# Fitting an antibody to the oily, acidic surface of NADH-quinone oxidoreductase subunit C

How does a binder cover hydrophobic side chains when charged ones lie right beside them? Burying oily surface is favorable, but pulling water away from a carboxylate is costly unless a polar partner takes its place. This site on NADH-quinone oxidoreductase subunit C, from Desulfurobacteriaceae, poses that problem, with tryptophans and leucines set among glutamates.

The target sequence is: MRYVAPELVEKLKRTFPEAIESVEEFRGEVTVTVKKEFLLEFMRFLKVDKDFQMDMLVDVTAVDYPENEPRFVVVYHLRSLSKRHNLRVKCWAEGEEVPSVVDIWKTAEWTEREVYEMFGVRFTGRKLRKLLLPQKYPYFPLRKDFPLEGYEEPCEVWDWE

The starting binder, an antibody Fv, is: VH: QVQLVQSGAEVKKPGSSVKVSCKASGYTFSKGAISWVRQAPGQGLEWIGGIIVKKDKTNYNAKFQGRVTITVDKSTTTAYMELSSLRSEDTAVYFCARLILNGISLLMNVWGQGTTVTVSS VL: DIQMTQSPSSLSASVGDRVTITCKASQSIFYALAWYQQKPGKAPKFLIYAALRLASGVPDRFSGSGSGTDFTLTISSLQPEDFATYFCQQGLSKTVTFGQGTKLEIK

The predicted pose of the binder on its target:
Amino acid sequence: MRYVAPELVEKLKRTFPEAIESVEEFRGEVTVTVKKEFLLEFMRFLKVDKDFQMDMLVDVTAVDYPENEPRFVVVYHLRSLSKRHNLRVKCWAEGEEVPSVVDIWKTAEWTEREVYEMFGVRFTGRKLRKLLLPQKYPYFPLRKDFPLEGYEEPCEVWDWE
Amino acid sequence: QVQLVQSGAEVKKPGSSVKVSCKASGYTFSKGAISWVRQAPGQGLEWIGGIIVKKDKTNYNAKFQGRVTITVDKSTTTAYMELSSLRSEDTAVYFCARLILNGISLLMNVWGQGTTVTVSS
Amino acid sequence: DIQMTQSPSSLSASVGDRVTITCKASQSIFYALAWYQQKPGKAPKFLIYAALRLASGVPDRFSGSGSGTDFTLTISSLQPEDFATYFCQQGLSKTVTFGQGTKLEIK
């Protein structure tokens, strides 16, 4: 399945001239970076616009750039089954947070919680609870400074059975 | 430097038992865990089971339940895997590995060199 | 138990090629996936953990991606020393399960 066509990229630029920070293409894959304050408006447009019809949020993840401010970028993989195209959207998590898209795609319920649990990025406008780790677990295992062996010994926190 | 050194190759008859040793060094053995994995000739990797050393607590792949016993000797920092009622299908290379927990993920970061066990009449 | 299915079972490629190996879990394992490289007659070598993190000493031509059920190992520019069999491994919960392996042969 291909990424959105160049004419649709131009449509995004015309529709959101202030919201888009950058557009990148690498080996046919199109990525749009959007300012945090415009994220919800941009994502609602992608969901409902007749040319985009992004009816599926495939995944939400984050990338950790420890030397950057903001440190994290949240990455959304969007798909339209009806238009048969993909789009990647990025949003820098200023203050280590972005607004939640759960009211746009209900599948974000789980994937946003995964990103929160693993990276510590918060999703505002919703309740967040960890999926697998204890709610008060003080570390984020996918941060680049999380050590391979973690902070727990198997005998201290890990119970087999 | 973490190192796991295994006992030498074994030739066994069907119906007998084999006990493979795994000597650990370079880390605090008593706080760790050991996993055992085997590989039949030309085949993939098959998890046998593991042991949390401090708790002396084992977990086995159901396929081997009842035939395998994993133990440790903390004074010699050595783990053992004993497989009984051997059959020709048990011919394989047997590996020990250091089992660690990274967040929610179990993984094996250091492996022994392997011990070949041949079961033939 | 969680089943891990690798694809392809084997493949041939030339030095310099981009190679992609996939691994599919029978149910979500979140990010709890590791990759191992095994050369003939040798023990497996720890390659990637947490689906995307490189183990120490692993060249940056190796990368991992995915979460949930679908995972990918990529070698961006194949080298002669990359001839090996690659295994994915789920490490979620009480048991460990490996994929069946992918044999990478150099043309």

Every structure and outcome here is computed, and none comes from an experiment. Binder residues carry H: for the heavy chain or L: for the light chain, and target residues have no prefix. Numbering runs sequentially along each chain, without an antibody scheme. Each round makes swaps in the parent sequence, the best design so far, and is judged against it.

## The binder loops around the target's Cys155 and Trp158

H:Lys54, in heavy CDR2, rests against Cys155. What happens when H:Lys54→Gly removes its side chain?

Predicted binding is about the same, and the parent sequence keeps its lysine. Glycine only grazes Cys155, while H:Lys31 picks up a contact there. In this setting, the lysine's contact seems minor or replaceable.

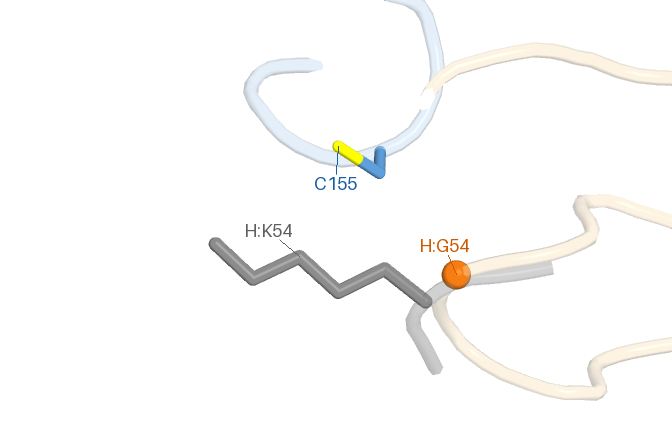
H:Lys54→Gly is shown beside Cys155, with the old side chain in gray, the new residue in orange and the target in blue. These views use one predicted model apiece and draw its polar contacts as dashes; the description keeps to bonds found in a majority of the models.

H:Gly50 just brushes Trp160, and L:Ala50 scarcely reaches Leu142. What comes of enlarging one and shrinking the other, with H:Gly50→Leu + L:Ala50→Gly?

The pair is predicted to bind more tightly, and both swaps enter the parent sequence. The leucine lies against Trp158, while L:Gly50 remains marginal. Elsewhere, H:Leu99 leaves Trp158 and H:Lys54 forms a salt bridge with Glu153. Covering the indole ring with leucine is a plausible source of the gain, though this round cannot separate the swaps.

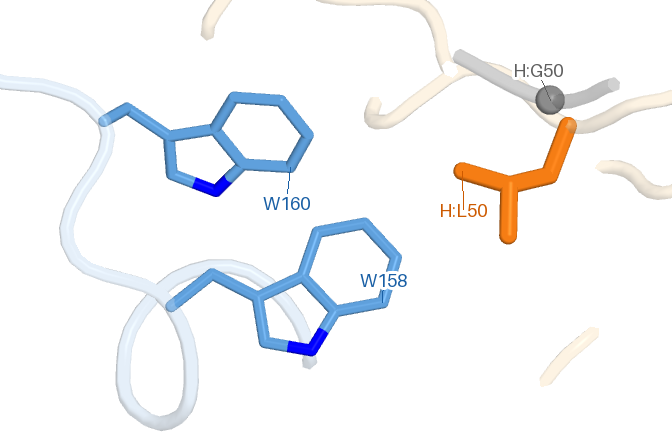
H:Gly50→Leu is shown with the target's Trp158 and Trp160.

L:Lys94, in light CDR3, also leans on Trp158. How does a purely hydrocarbon side chain fare there, through L:Lys94→Leu?

This design is predicted to bind more weakly, so lysine stays. Leucine still meets Trp158, but the bridge from H:Lys54 to Glu153 disappears. Lysine may suit this acidic neighborhood because it offers both a hydrocarbon stem and a positive tip.

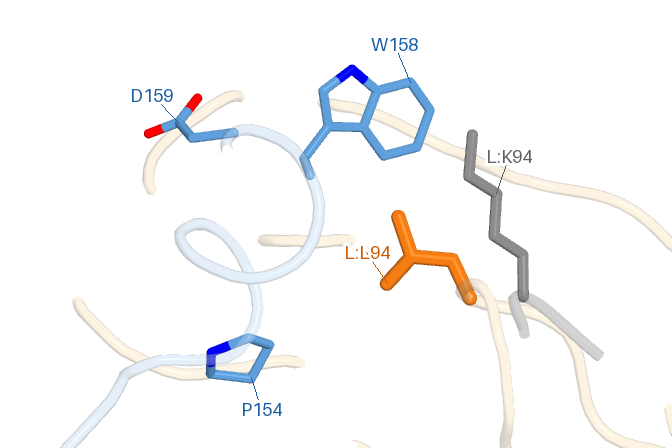
L:Lys94→Leu is shown with the target's Pro154, Trp158 and Asp159.

## Light CDR1 and the target's Met118

L:Tyr31 hydrogen-bonds to Thr61 and sits against Met118 and Leu142. With acidic residues nearby, what does L:Tyr31→Lys do?

Weaker binding is predicted, and the swap is dropped. Lysine keeps Leu142 and contacts Glu114, including through a backbone hydrogen bond, but gives up Thr61 and Met118. A broad ring tipped with a hydroxyl probably fits this mixed surface better than a flexible, charged chain.

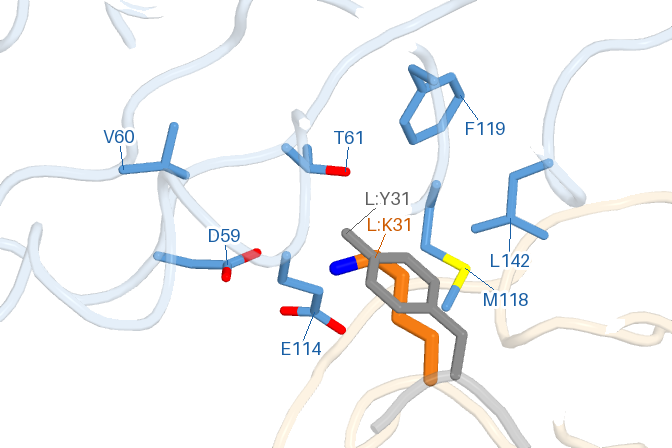
L:Tyr31→Lys is shown among target residues including Thr61, Glu114, Met118 and Leu142.

## The heavy loops along the target's C-terminal stretch

H:Lys54 now pairs with Glu153. What should we expect from H:Lys54→Ser?

The serine variant is predicted to bind more weakly and is set aside. The salt bridge is gone, and serine hardly reaches Cys155. Glycine was tolerated in a parent sequence that had no such bridge to lose, which suggests that this lysine's value depends on having an acidic partner.

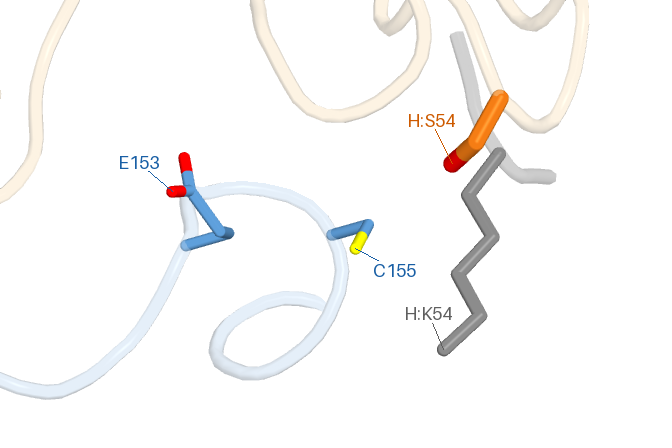
H:Lys54→Ser is shown with the target's Glu153 and Cys155.

H:Ala33, in heavy CDR1, touches Pro154, next to the Glu153 that H:Lys54 engages. What if both grow, through H:Ala33→Ile + H:Lys54→Arg?

The prediction is weaker binding, and neither swap is kept. Arginine preserves the bridge and isoleucine still touches Pro154, but H:Ile52 loses Cys155. The extra bulk may shift the loops, although neither swap can be blamed alone.

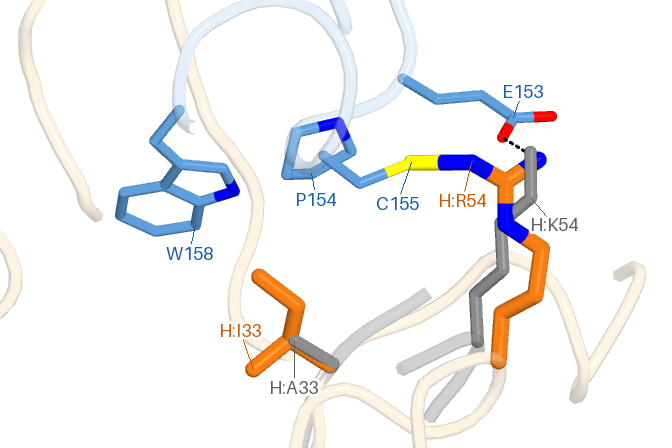
H:Ala33→Ile + H:Lys54→Arg is shown with the target's Glu153, Pro154, Cys155 and Trp158.

In heavy CDR3, H:Leu101 covers Pro154 and Val157. How does a polar group of similar size compare, in H:Leu101→Asn?

It is predicted to bind more weakly, so leucine remains. Asparagine contacts Val157 and Trp158 and hydrogen-bonds to the Val157 backbone, yet both this position and H:Ala33 lose Pro154. The new bond probably cannot repay the lost nonpolar cover and the cost of dehydrating an amide.

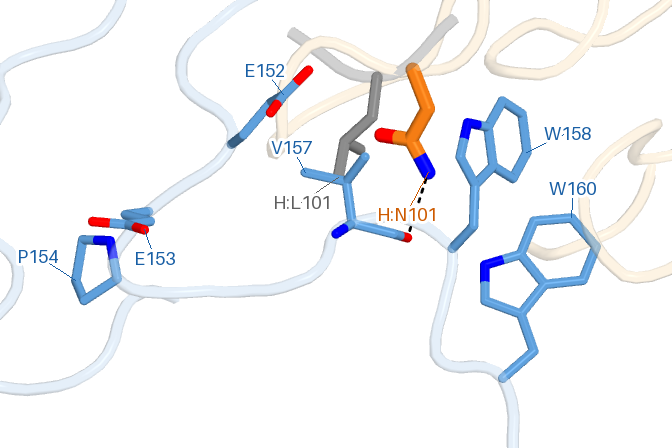
H:Leu101→Asn is shown among target residues including Pro154, Val157 and Trp158.

H:Lys57, in heavy CDR2, has no lasting contact with the target in this parent sequence. What follows from H:Lys57→Val?

Modelled binding is essentially unchanged, and the swap is not adopted. Valine reaches Glu161 and other residues gain tryptophan contacts, while H:Ile52 loses Cys155 and Trp158. The gains and losses may cancel.

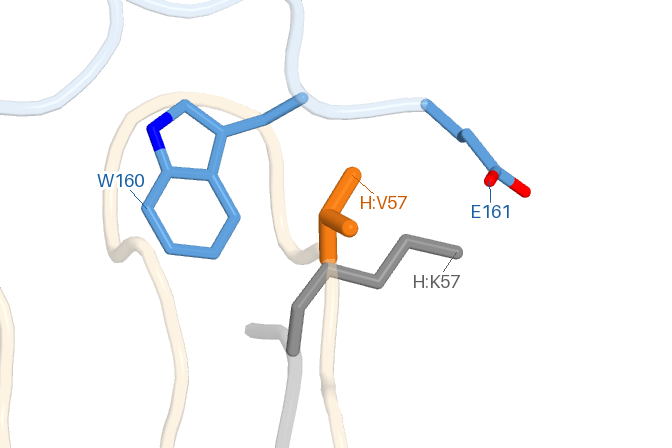
H:Lys57→Val is shown with the target's Trp160 and Glu161.

H:Ile52 itself nestles against Pro154, Cys155 and Trp158. What is the effect of moving its branch point, with H:Ile52→Leu?

The isomer is predicted to bind more weakly, and isoleucine stays. Leucine touches the same residues, but the surrounding charges change partners: H:Lys54 loses Glu153 to H:Arg98, and H:Lys31 pairs with Glu156. Isoleucine's shape may matter, but the contacts do not clearly explain the result.

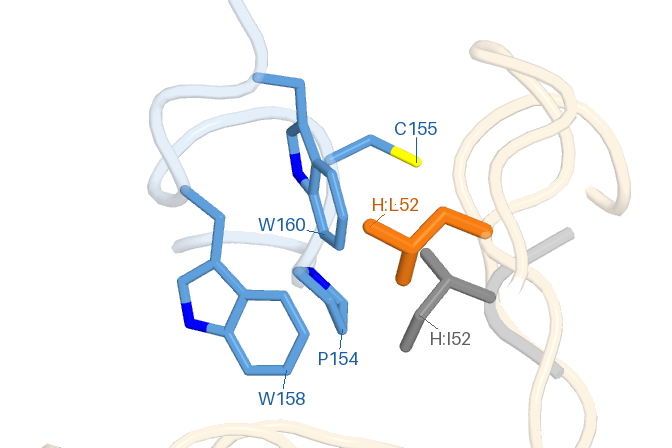
H:Ile52→Leu is shown with the target's Pro154, Cys155, Trp158 and Trp160.

## Light CDR1 and the target's Leu132

L:Phe30 lies across Trp110, Glu114, Leu131 and Leu132. What happens when L:Phe30→Gln trades its ring for an amide?

Predicted binding holds about level, and the parent sequence retains phenylalanine. Glutamine loses Trp110 and Leu131, but adds Met118 and a hydrogen bond to Glu117. This patch apparently accepts polar bonding in exchange for some aromatic contact.

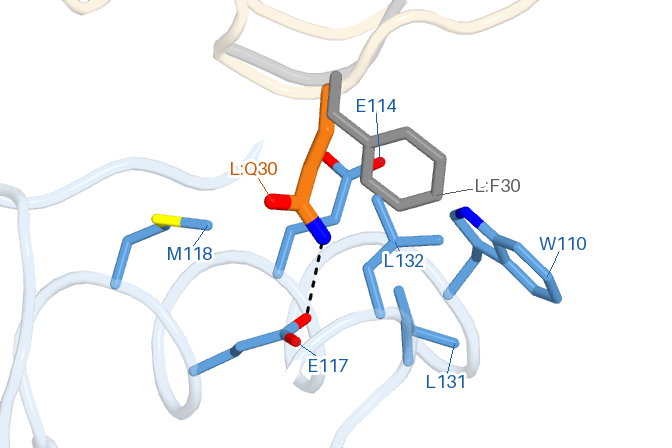
L:Phe30→Gln is shown with the target's Trp110, Glu114, Glu117, Met118, Leu131 and Leu132.

## The target's surface from Arg143 to Trp158

H:Lys55, in heavy CDR2, lies against Cys155. How does the shorter, neutral side chain of H:Lys55→Asn fare?

This variant is predicted to bind more tightly and becomes the parent sequence. Asparagine only skims Cys155, but H:Lys54 now reaches that residue, and L:Lys94 hydrogen-bonds to the Trp158 backbone. H:Ile104 meanwhile loses Met118 and Leu133. The benefit looks indirect, perhaps arising from how neighboring residues settle.

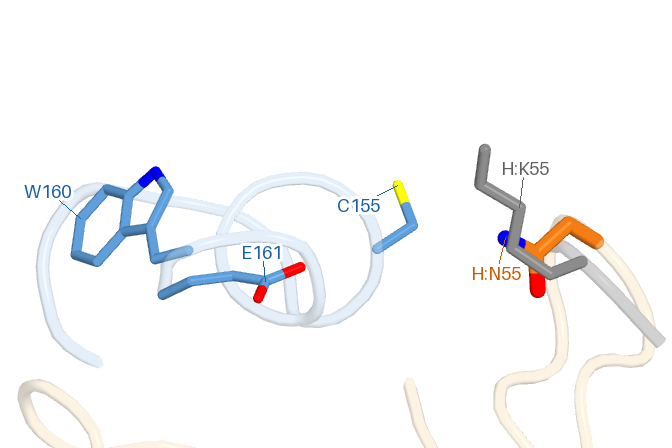
H:Lys55→Asn is shown with the target's Cys155, Trp160 and Glu161.

H:Leu101 still covers Pro154 and Val157. What does an aromatic ring do there, through H:Leu101→Phe?

Tighter binding is predicted, and phenylalanine is carried forward. It keeps both contacts and adds Trp158, while L:Phe30 gains Glu117 and Met118. Asparagine also reached Trp158, so the likely advantage is a nonpolar face wide enough to meet the tryptophan without leaving Pro154.

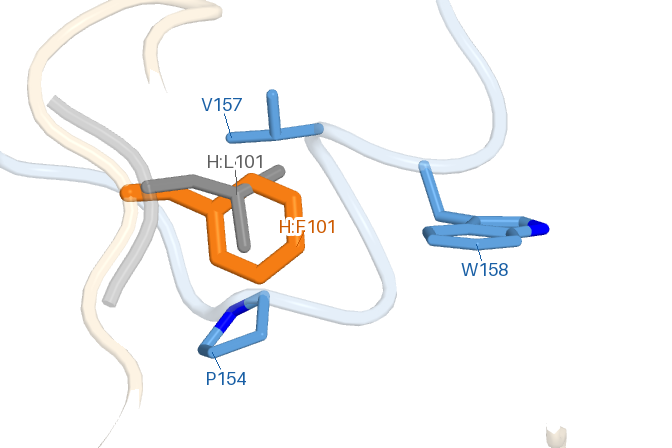
H:Leu101→Phe is shown with the target's Pro154, Val157 and Trp158.

H:Ile52 sits against Pro154, Cys155 and Trp158, while L:Arg53, in light CDR2, rests on Lys144 and hydrogen-bonds to the backbone of Arg143 and Lys144. What results from H:Ile52→Glu + L:Arg53→Asn?

The design is predicted to bind far more weakly and is discarded. It cannot be placed reliably on the target, so there are no new contacts to read. Glutamate may put a negative charge on an oily patch flanked by acids, and asparagine may be too short to reach the backbone. Either or both could be responsible.

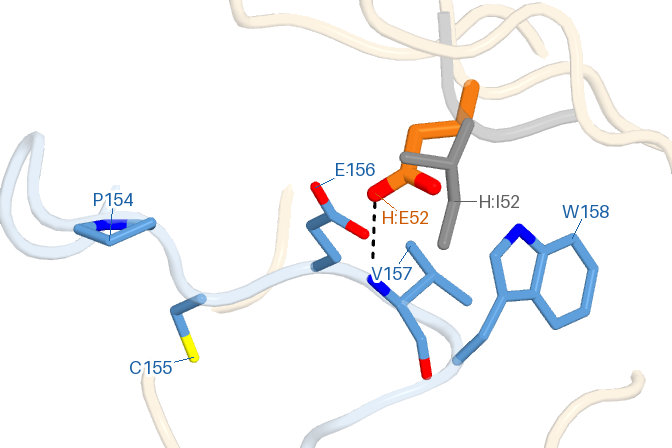
H:Ile52→Glu is shown with the target's Pro154, Cys155, Glu156, Val157 and Trp158.

H:Leu50 and H:Phe101 both meet Trp158, and the latter also covers Pro154 and Val157. What happens when H:Leu50→Gly + H:Phe101→Leu restores their starting residues?

The result is predicted to bind more weakly, so the parent sequence stands. Glycine merely brushes Trp160, and leucine holds Val157 and Trp158 but misses Pro154. H:Lys57 and H:Asn59 also leave Trp158. This fits a preference for fuller nonpolar cover, without isolating the contribution of H:Leu50.

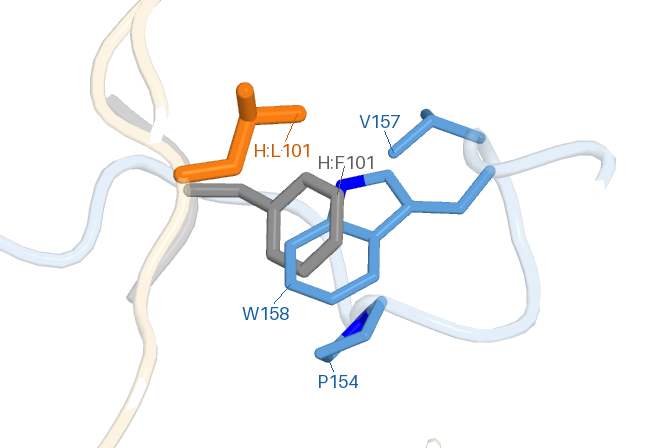
H:Phe101→Leu is shown with the target's Pro154, Val157 and Trp158.

## The whole interface

The best design carries H:Gly50→Leu + H:Lys55→Asn + H:Leu101→Phe + L:Ala50→Gly. It is predicted to bind far more tightly than the start, with a confidently modelled interface.

Its sequence is: VH: QVQLVQSGAEVKKPGSSVKVSCKASGYTFSKGAISWVRQAPGQGLEWIGLIIVKNDKTNYNAKFQGRVTITVDKSTTTAYMELSSLRSEDTAVYFCARLIFNGISLLMNVWGQGTTVTVSS VL: DIQMTQSPSSLSASVGDRVTITCKASQSIFYALAWYQQKPGKAPKFLIYGALRLASGVPDRFSGSGSGTDFTLTISSLQPEDFATYFCQQGLSKTVTFGQGTKLEIK

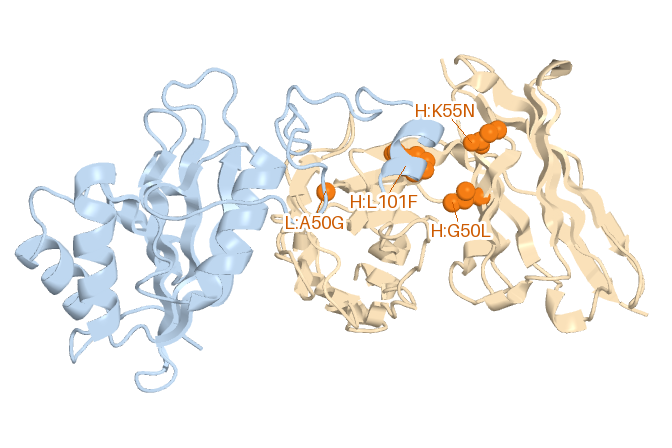
The final complex is shown with the target in pale blue, the binder in pale orange and the side chains that differ from the start as orange spheres.

So what does this target want? The predictions favor nonpolar cover over Pro154, Val157 and Trp158, supplied by aromatic H:Phe101 and β-branched H:Ile52 alongside H:Leu50 and small H:Ala33. Around that core they favor positive side chains with partners: H:Lys54 at Glu153 and L:Lys94 at Trp158. The model also pairs H:Arg98 with Glu149 and L:Arg53 with the target backbone, though neither is tested alone. Neutral H:Asn55 is preferred to lysine, and L:Tyr31 is favored over Met118 and Leu142, whereas L:Phe30 can give way to glutamine.

The predictions argue against a small polar residue in place of H:Phe101, lysine in place of L:Tyr31, and shortening H:Lys54 once it has a partner. They also disfavor enlarging H:Ala33 and H:Lys54 together and, most strongly, putting an acid in place of H:Ile52 while shortening L:Arg53.